# Mutating a helical minibinder against a Mesorhizobium RCK-domain protein

The target was an RCK N-terminal domain-containing protein from an unclassified Mesorhizobium, possibly just one domain of it.

Target sequence: MGGGGGGGYSPPINLDKLTEKANQRIQGAFQGKQLVVFVCHRVDAGDLRRRIDASVFREREYVIVTDPALIDEECAKAGLVVCFVSKSEEHSLVDNAIKIASELKKQTIFVHASEQYSMPNYVLQFRVRNVSWAQFLEIFVG

The site was largely helical. It included a stretch from I13 to I26, a segment from R50 to R58, and the C-terminal end from A134 to G142.

Starting binder, 87 residues: MLSKEEKVGFVIAEAYLKATKEQRERFKDKLEKIKELAEKITAEDEEKIVELITLTFQIFYAVFEKEEELEEAKEKLKEVLQKILSQ

In silico complex, binder last:
């Protein structure tokens, strides 16, 4: 229990504090602190959650939407809409989210996580930016 | 012995082994800035230290897909910086 004695007012450098500042700087550059709305088919939700937990997004305010009834409400609150596909070949939910996000003028990105993913029709039609999960992380951490 | 730049470079090398060829090309400017900062950091200039950590963490977040690997890389960077700044 020797730690924690009263330090002077010129303490040694505190790298834990500085690394926390660096983390905040990375997260702040990523659209401030606004809500990130992920949309995916329920069969892909587990893969998405696993990837988020291993990434800088685990500390951001986010929601994963798999219920069509919640798309309008959640997209309206979003600062960024992320449409995610890994294994699903059914894209009605993602296509609906793309349409709604476009109508609301929300920043939208399509992210795929499988080498053999199926492309939602509205990604092409609405010219939504299309990236892999790795590219998505690079874009938003700088 | 190793320069400050080389010490930081060894911490980043593991991330480079995980990176694709395309990622390595995209990281070039970032790595050059990290090298420059590593030679210039001092305990009195916390902003340069935060900038170095920020740039390095951006590489780490892009390449490490496992939380354990990411946290280990972050700890290694802190250890190296502690040694550099204490000398």
């Amino acid at each position: 229990m020797g730690g924690g004695g009263g330090g002077g007012y010129s303490p040694p450098i505190n790298l834990d504090k500085l690394t926390e500042k660096a983390n905040q700087r990375i997260q702040g550059a990523f659209q401030g602190k606004q809500l990130v709305v992920f949309v995916c088919h329920r069969v892909d939700a587990g893969d998405l959650r696993r990837r988020i937990d291993a990434s800088v997004f685990r500390e951001r305010e986010y929601v994963i939407v798999t219920d069509p009834a919640l798309i309008d409400e959640e997209c309206a609150k979003a600062g960024l809409v992320v449409c995610f596909v890994s294994k699903s070949e059914e894209h009605s939910l993602v296509d609906n989210a793309i349409k709604i996000a476009s109508e609301l003028k929300k920043q939208t990105i399509f992210v795929h996580a499988s080498e053999q993913y199926s492309m939602p029709n509205y990604v092409l039609q609405f010219r939504v930016r299309n990236v892999s999960w790795a590219q998505f992380l690079e874009i938003f951490v700088g | 012995m190793l320069s400050k730049e080389e010490k930081v470079g060894f911490v980043i090398a593991e991330a480079y082994l995980k990176a694709t060829k395309e990622q390595r090309e995209r990281f070039k400017d970032k790595l050059e800035k990290i090298k420059e900062l590593a030679e210039k950091i001092t305990a009195e200039d916390e902003e340069k230290i935060v900038e170095l950590i920020t740039l390095t963490f951006q590489i780490f977040y892009a390449v490490f897909e496992k939380e354990e690997e990411l946290e280990e890389a972050k700890e290694k960077l802190k250890e190296v910086l502690q040694k550099i700044l204490s000398q």

The binder lay across this surface mainly through helices 3 and 4, with helix 2 reaching the target's C terminus. All structures and binding effects described here were computed, and none were measured. Each mutant was made from the current lead and compared with it.

## R26L and L81T

This pair was predicted to be damaging. Binder R26 had formed a salt bridge with target E138, and binder L81 had packed against target L15. Leucine cannot pair with an acid and threonine offers less hydrophobic surface, so either could have mattered. The mutant could not be placed reliably on the target.

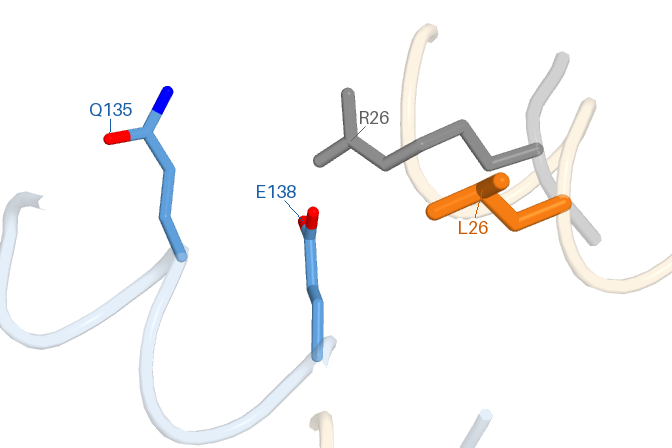
R26L near target Q135 and E138, with the old side chain in gray, the new one in orange and target residues in blue. Here and below, any dashes link polar atoms that lie close in one sampled model; the description keeps to bonds found in a majority of the models.

## Q58M and F64Y

Predicted binding was weaker with Q58M and F64Y. Binder Q58 had rested on target I26 and V141 and hydrogen-bonded to the V141 backbone. Methionine, which has no donor group, kept only I26. Binder F64 had grazed target A54, while tyrosine made no lasting contact. The lost hydrogen bond was a plausible cause, though the mutations were not separated.

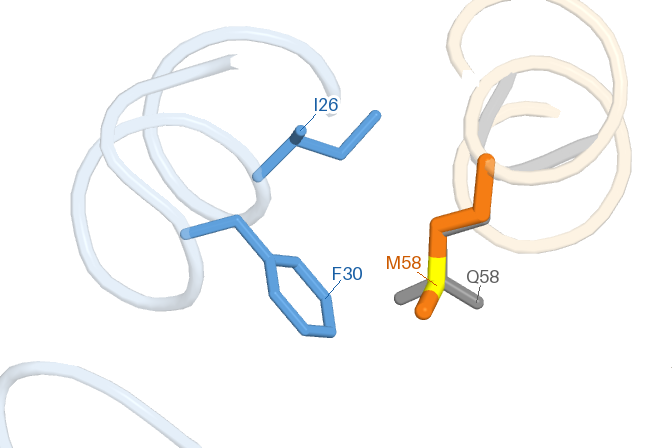
Q58M with target I26 and F30, the old binder superposed on the new pose.

## E14P, A62V, E67R and L70V

Together these were predicted to be advantageous, and the mutant became the current lead. Binder V62 packed against target L137 and E138, which alanine had hardly reached. Binder R67 lay against target D53 and R58, where glutamate had made only glancing contact, and formed a salt bridge with D53 despite the neighboring positive charge. Binder V70 just brushed target A54, and position 14 stayed off the interface.

Elsewhere, binder K74 replaced Y61 as the hydrogen-bond partner of target N23, and Y61 lost its packing on target V141. This mutant alone could not apportion the gain.

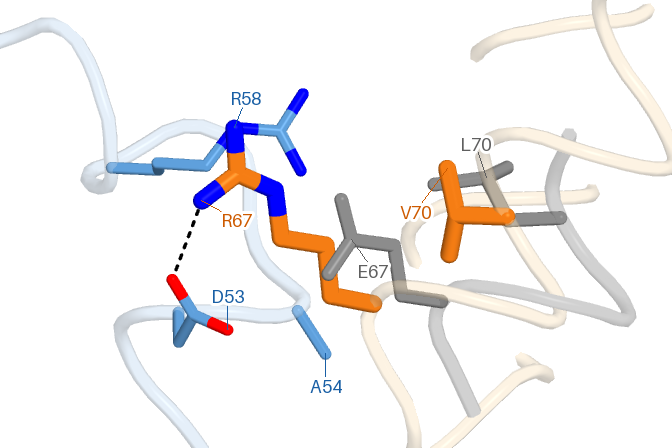
E67R and L70V beside target D53, A54 and R58.

## Q58K

Q58K gave stronger predicted binding and was carried forward. Like glutamine, the binder's lysine packed on target I26 and V141 and hydrogen-bonded to the V141 backbone, while binder R67 lost its salt bridge to target D53. The contacts therefore did not explain the improvement. A positive donor may suit the target's C-terminal end better than a neutral one, which would also fit the result with methionine.

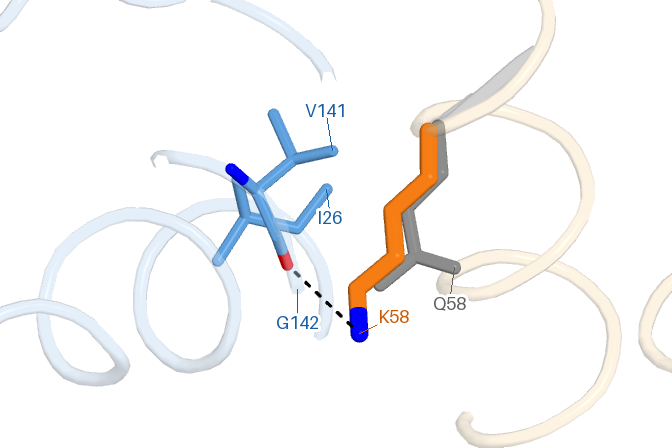
Q58K among target I26, V141 and G142.

## K30L and V62A

The combination was predicted to be severely damaging. Binder K30 had donated a hydrogen bond to the backbone of target G142, and leucine found no steady partner. Alanine at binder position 62 gave up the packing on target L137 and E138, only skimming L137. Binder R26 also stopped packing on E138, so the losses all clustered at the target's C-terminal end.

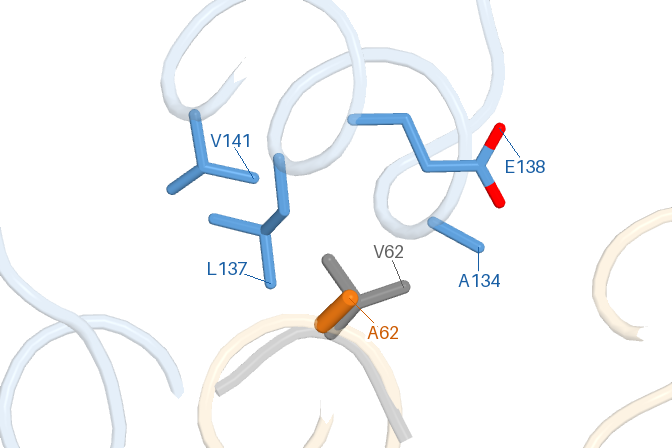
V62A facing target A134, L137, E138 and V141.

## Q23M and K66E

Predicted binding was stronger, and this mutant took over as the current lead. Binder position 23 remained marginal, with methionine just touching target A134. In the loop between helices 3 and 4, binder K66 had only grazed target A54, whereas E66 packed on target R50 and formed a salt bridge with it.

Binder E65 now paired with target R51, binder V70 settled on target A54, and binder Y61 regained its hydrogen bond to target N23. Binder E46 and I49 lost their packing on target I13. Matching an acidic loop to adjacent arginines was the likeliest benefit, although Q23M could have contributed.

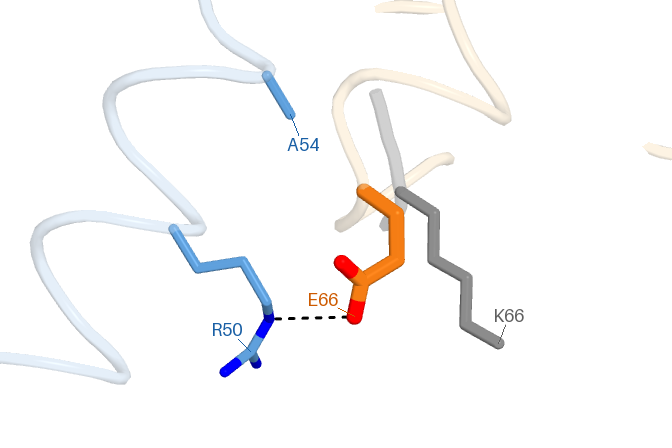
K66E next to target R50 and A54.

## E66S

On its own, E66S was predicted to be damaging. Serine, short and uncharged, barely reached target R50 and A54, and the salt bridge with R50 was gone. Binder V62 also slipped off target L137. Polarity alone did not seem to be enough at this position.

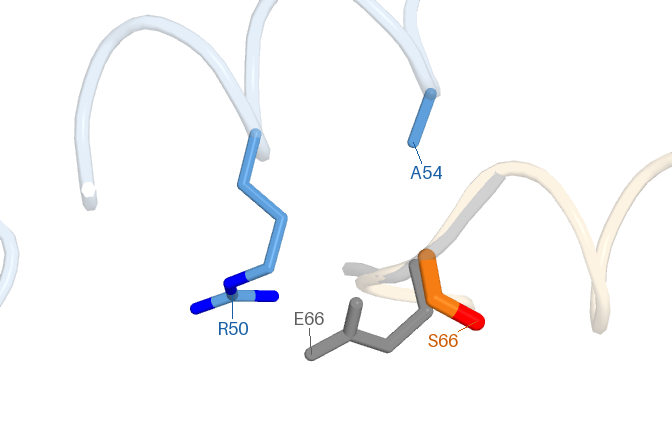
E66S with target R50 and A54.

## E65P

Proline at binder position 65 made predicted binding much weaker. The salt bridge to target R51 gave way to faint contacts with R50 and A54. Farther off, binder T54 lost its packing on target R25 and I26, and binder Y61 lost its bond to target N23. Besides removing the charge, proline may have constrained the loop and shifted helix 3.

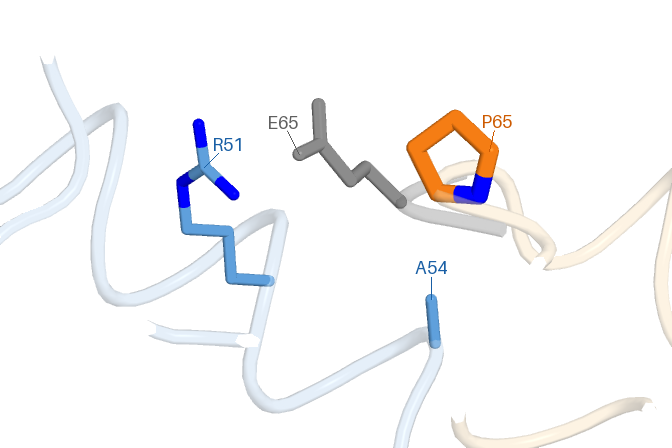
E65P near target R51 and A54.

## R67E

Restoring the original glutamate was predicted to be strongly damaging. Binder R67 had packed along target D53 and R58. E67 formed a salt bridge with R58 but lost that packing, and binder T54 came off target R25. Charge pairing with R58 alone would have suggested the opposite result. Arginine's long side chain, and its charge beside D53, were probably worth more than the new bridge.

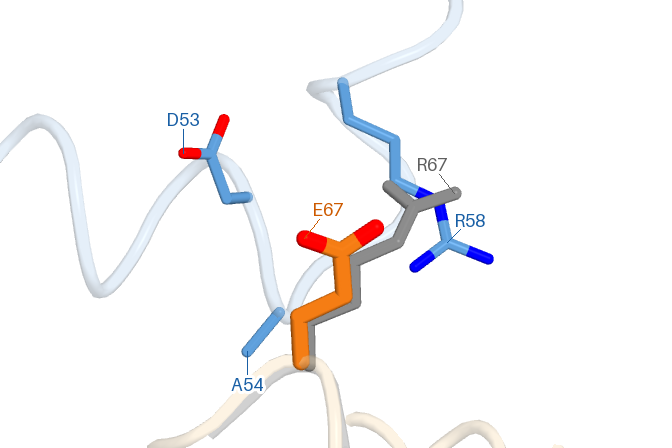
R67E beside target D53, A54 and R58.

## I53M, Y61L, E65R and R67I

With these mutations, predicted binding was far weaker. Binder M53 kept target L18 and T19 but exchanged A22 for L15. Binder L61 kept target I26 and V56, losing S55 and the hydrogen bond to N23. Binder R65 could not pair with target R51, and binder I67 packed on target R58 but not D53.

Binder E66 also lost target R50, and binder V70 lost target A54. New packing by binder F57 on target A22 and I26 apparently did not compensate. No single mutation could be blamed.

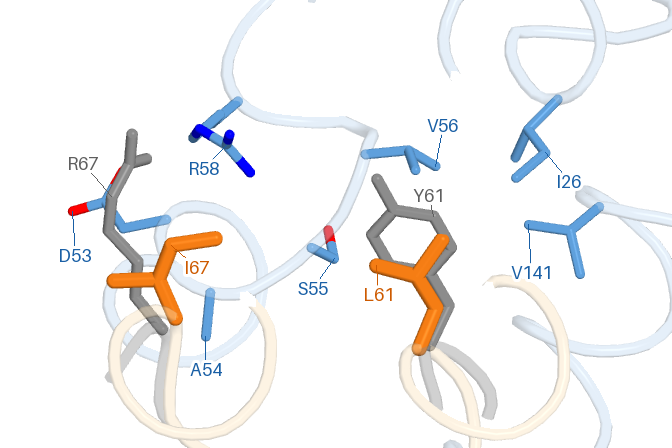
Y61L and R67I around target I26, D53, A54, S55, V56, R58 and V141.

## T54W and R67E

This mutant was predicted to be very damaging. Binder W54 added target A22 to threonine's contacts with R25 and I26, but binder E47 lost its salt bridge to target R25, and binder Y61 its bond to target N23. Binder E67 again traded packing for a bridge to target R58, here also lying close to the like-charged D53. R67E had already caused a large predicted loss by itself, so tryptophan's own effect stayed unclear.

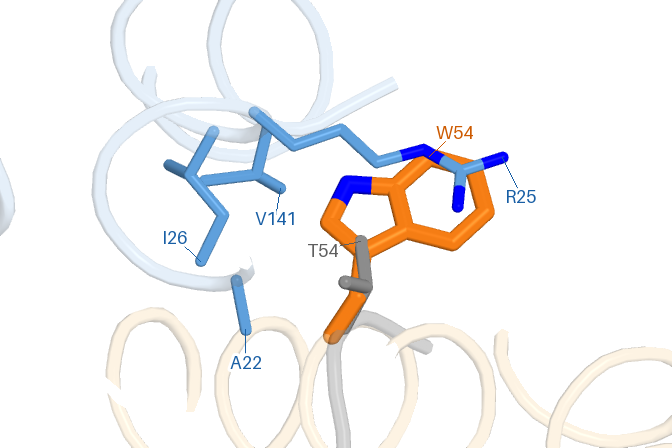
T54W against target A22, R25, I26 and V141.

## E66L

Predicted binding was weaker with leucine at binder position 66. It still packed on target R50 but could not form the salt bridge. Binder Y61 lost its bond to target N23, and binder K78 its packing on target T19. Taken with serine, this suggested that the position needed negative charge as well as reach.

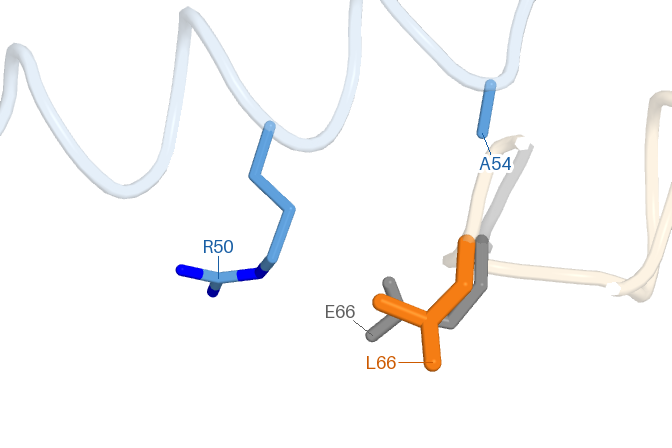
E66L alongside target R50 and A54.

## E66T and K76R

These mutations were predicted to be damaging. Binder T66 left target R50 and only brushed A54, while neither residue at binder position 76 engaged the target. Binder K78 picked up target L15, but the bridge from binder E65 to target R51 disappeared, as did the bond from binder Y61 to target N23. The result agreed with the other neutral replacements of E66, though K76R was not tested alone.

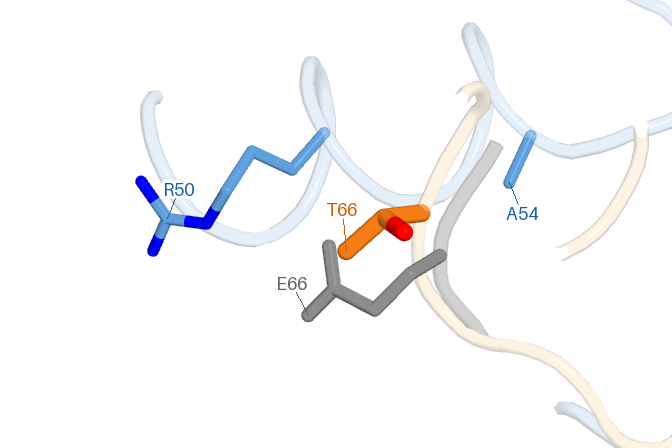
E66T with target R50 and A54.

## E46K

E46K made predicted binding much weaker. Binder E46 had packed on target L18, and the mutant yielded no trustworthy pose. That packing hardly explained so large an effect. The charge reversal may have been unfavorable near target K21, or may have disturbed the binder itself.

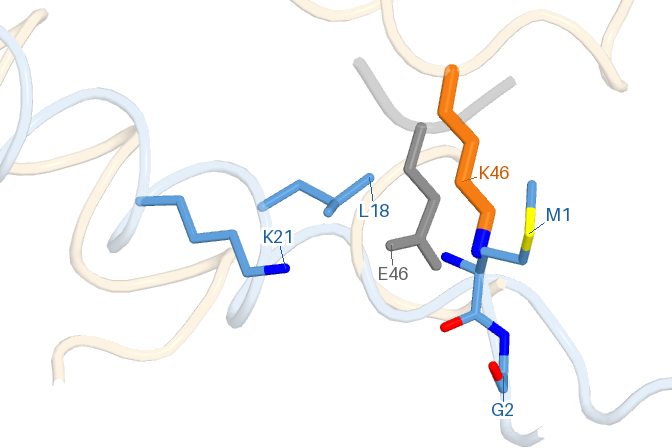
E46K near target M1, G2, L18 and K21, the mutant superposed on the earlier design's pose.

## E44L, V50Q, F57L and Y61F

The set was predicted to be highly damaging, and its pose was too uncertain to read. Binder E44 had made no steady contact, but the others sat centrally: V50 on target L18, K21 and A22, F57 on target T19 and N23, and Y61 on target I26, S55 and V56, with a hydrogen bond to N23. A polar residue on the hydrophobic face, a lost ring and a lost hydroxyl could each have contributed.

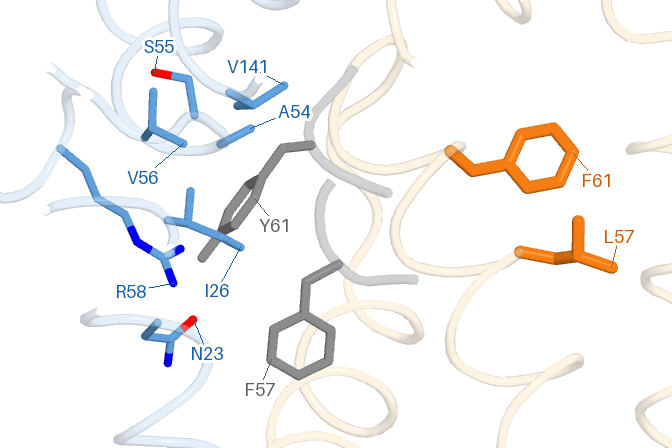
Y61F and F57L with target N23, I26, A54, S55, V56, R58 and V141, the mutant superposed on the earlier design's pose.

## V62A

V62A alone gave far weaker predicted binding. In the current lead, binder V62 packed against target A134, L137 and E138, whereas alanine scarcely touched A134 and L137. Binder F57 gained target I26, and binder Y61 lost its bond to target N23. This isolated valine's value, which most likely came from filling space against the target's C-terminal helix.

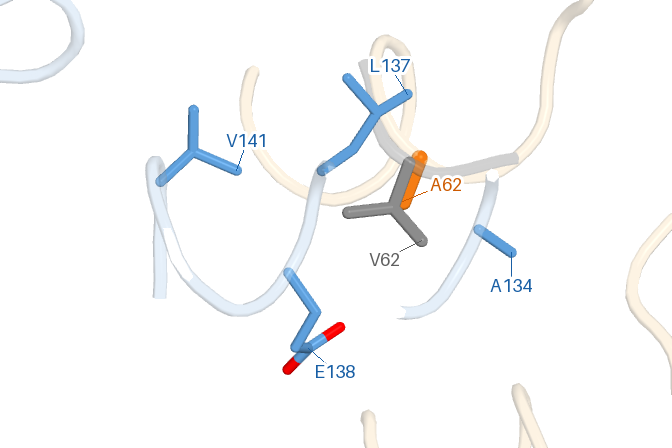
V62A opposite target A134, L137, E138 and V141.

## The resulting design

The best design was the lead established by Q23M and K66E, which also carried E14P, A62V, E67R, L70V and Q58K. Its predicted binding was far stronger than the starting binder's, and its interface was modelled with confidence.

Final sequence: MLSKEEKVGFVIAPAYLKATKEMRERFKDKLEKIKELAEKITAEDEEKIVELITLTFKIFYVVFEEREEVEEAKEKLKEVLQKILSQ

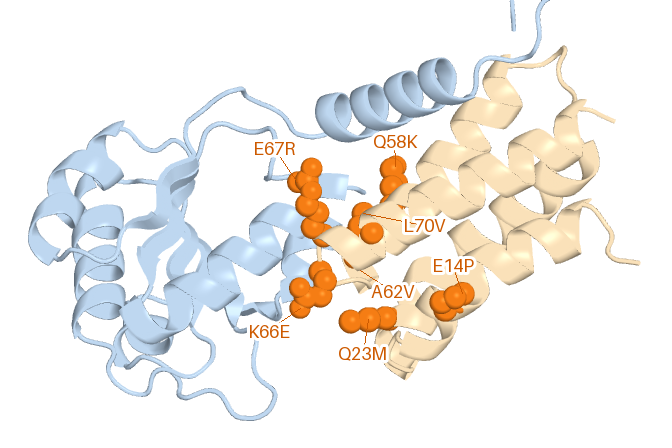
The whole final complex, with the target in pale blue, the binder in pale orange and side chains that differ from the start as orange spheres.

## What this target wants from a binder

The predictions favored keeping the helix 3 face, where binder I49, V50, I53, T54, F57 and Y61 covered the target from L18 to I26, although these positions were either untested or changed only in groups. At the target's C-terminal end, they favored valine over alanine at binder position 62 and lysine over glutamine at 58. Binder R26 and K30 supplied polar contacts there, but their individual worth was not isolated.

Opposite target R51 and R50, the predictions favored glutamates at binder positions 65 and 66, followed by arginine at 67 to lie along target D53 and R58. They argued against neutral residues at 66, proline at 65, lysine at 46 and glutamate at 67, even though that glutamate formed a salt bridge of its own.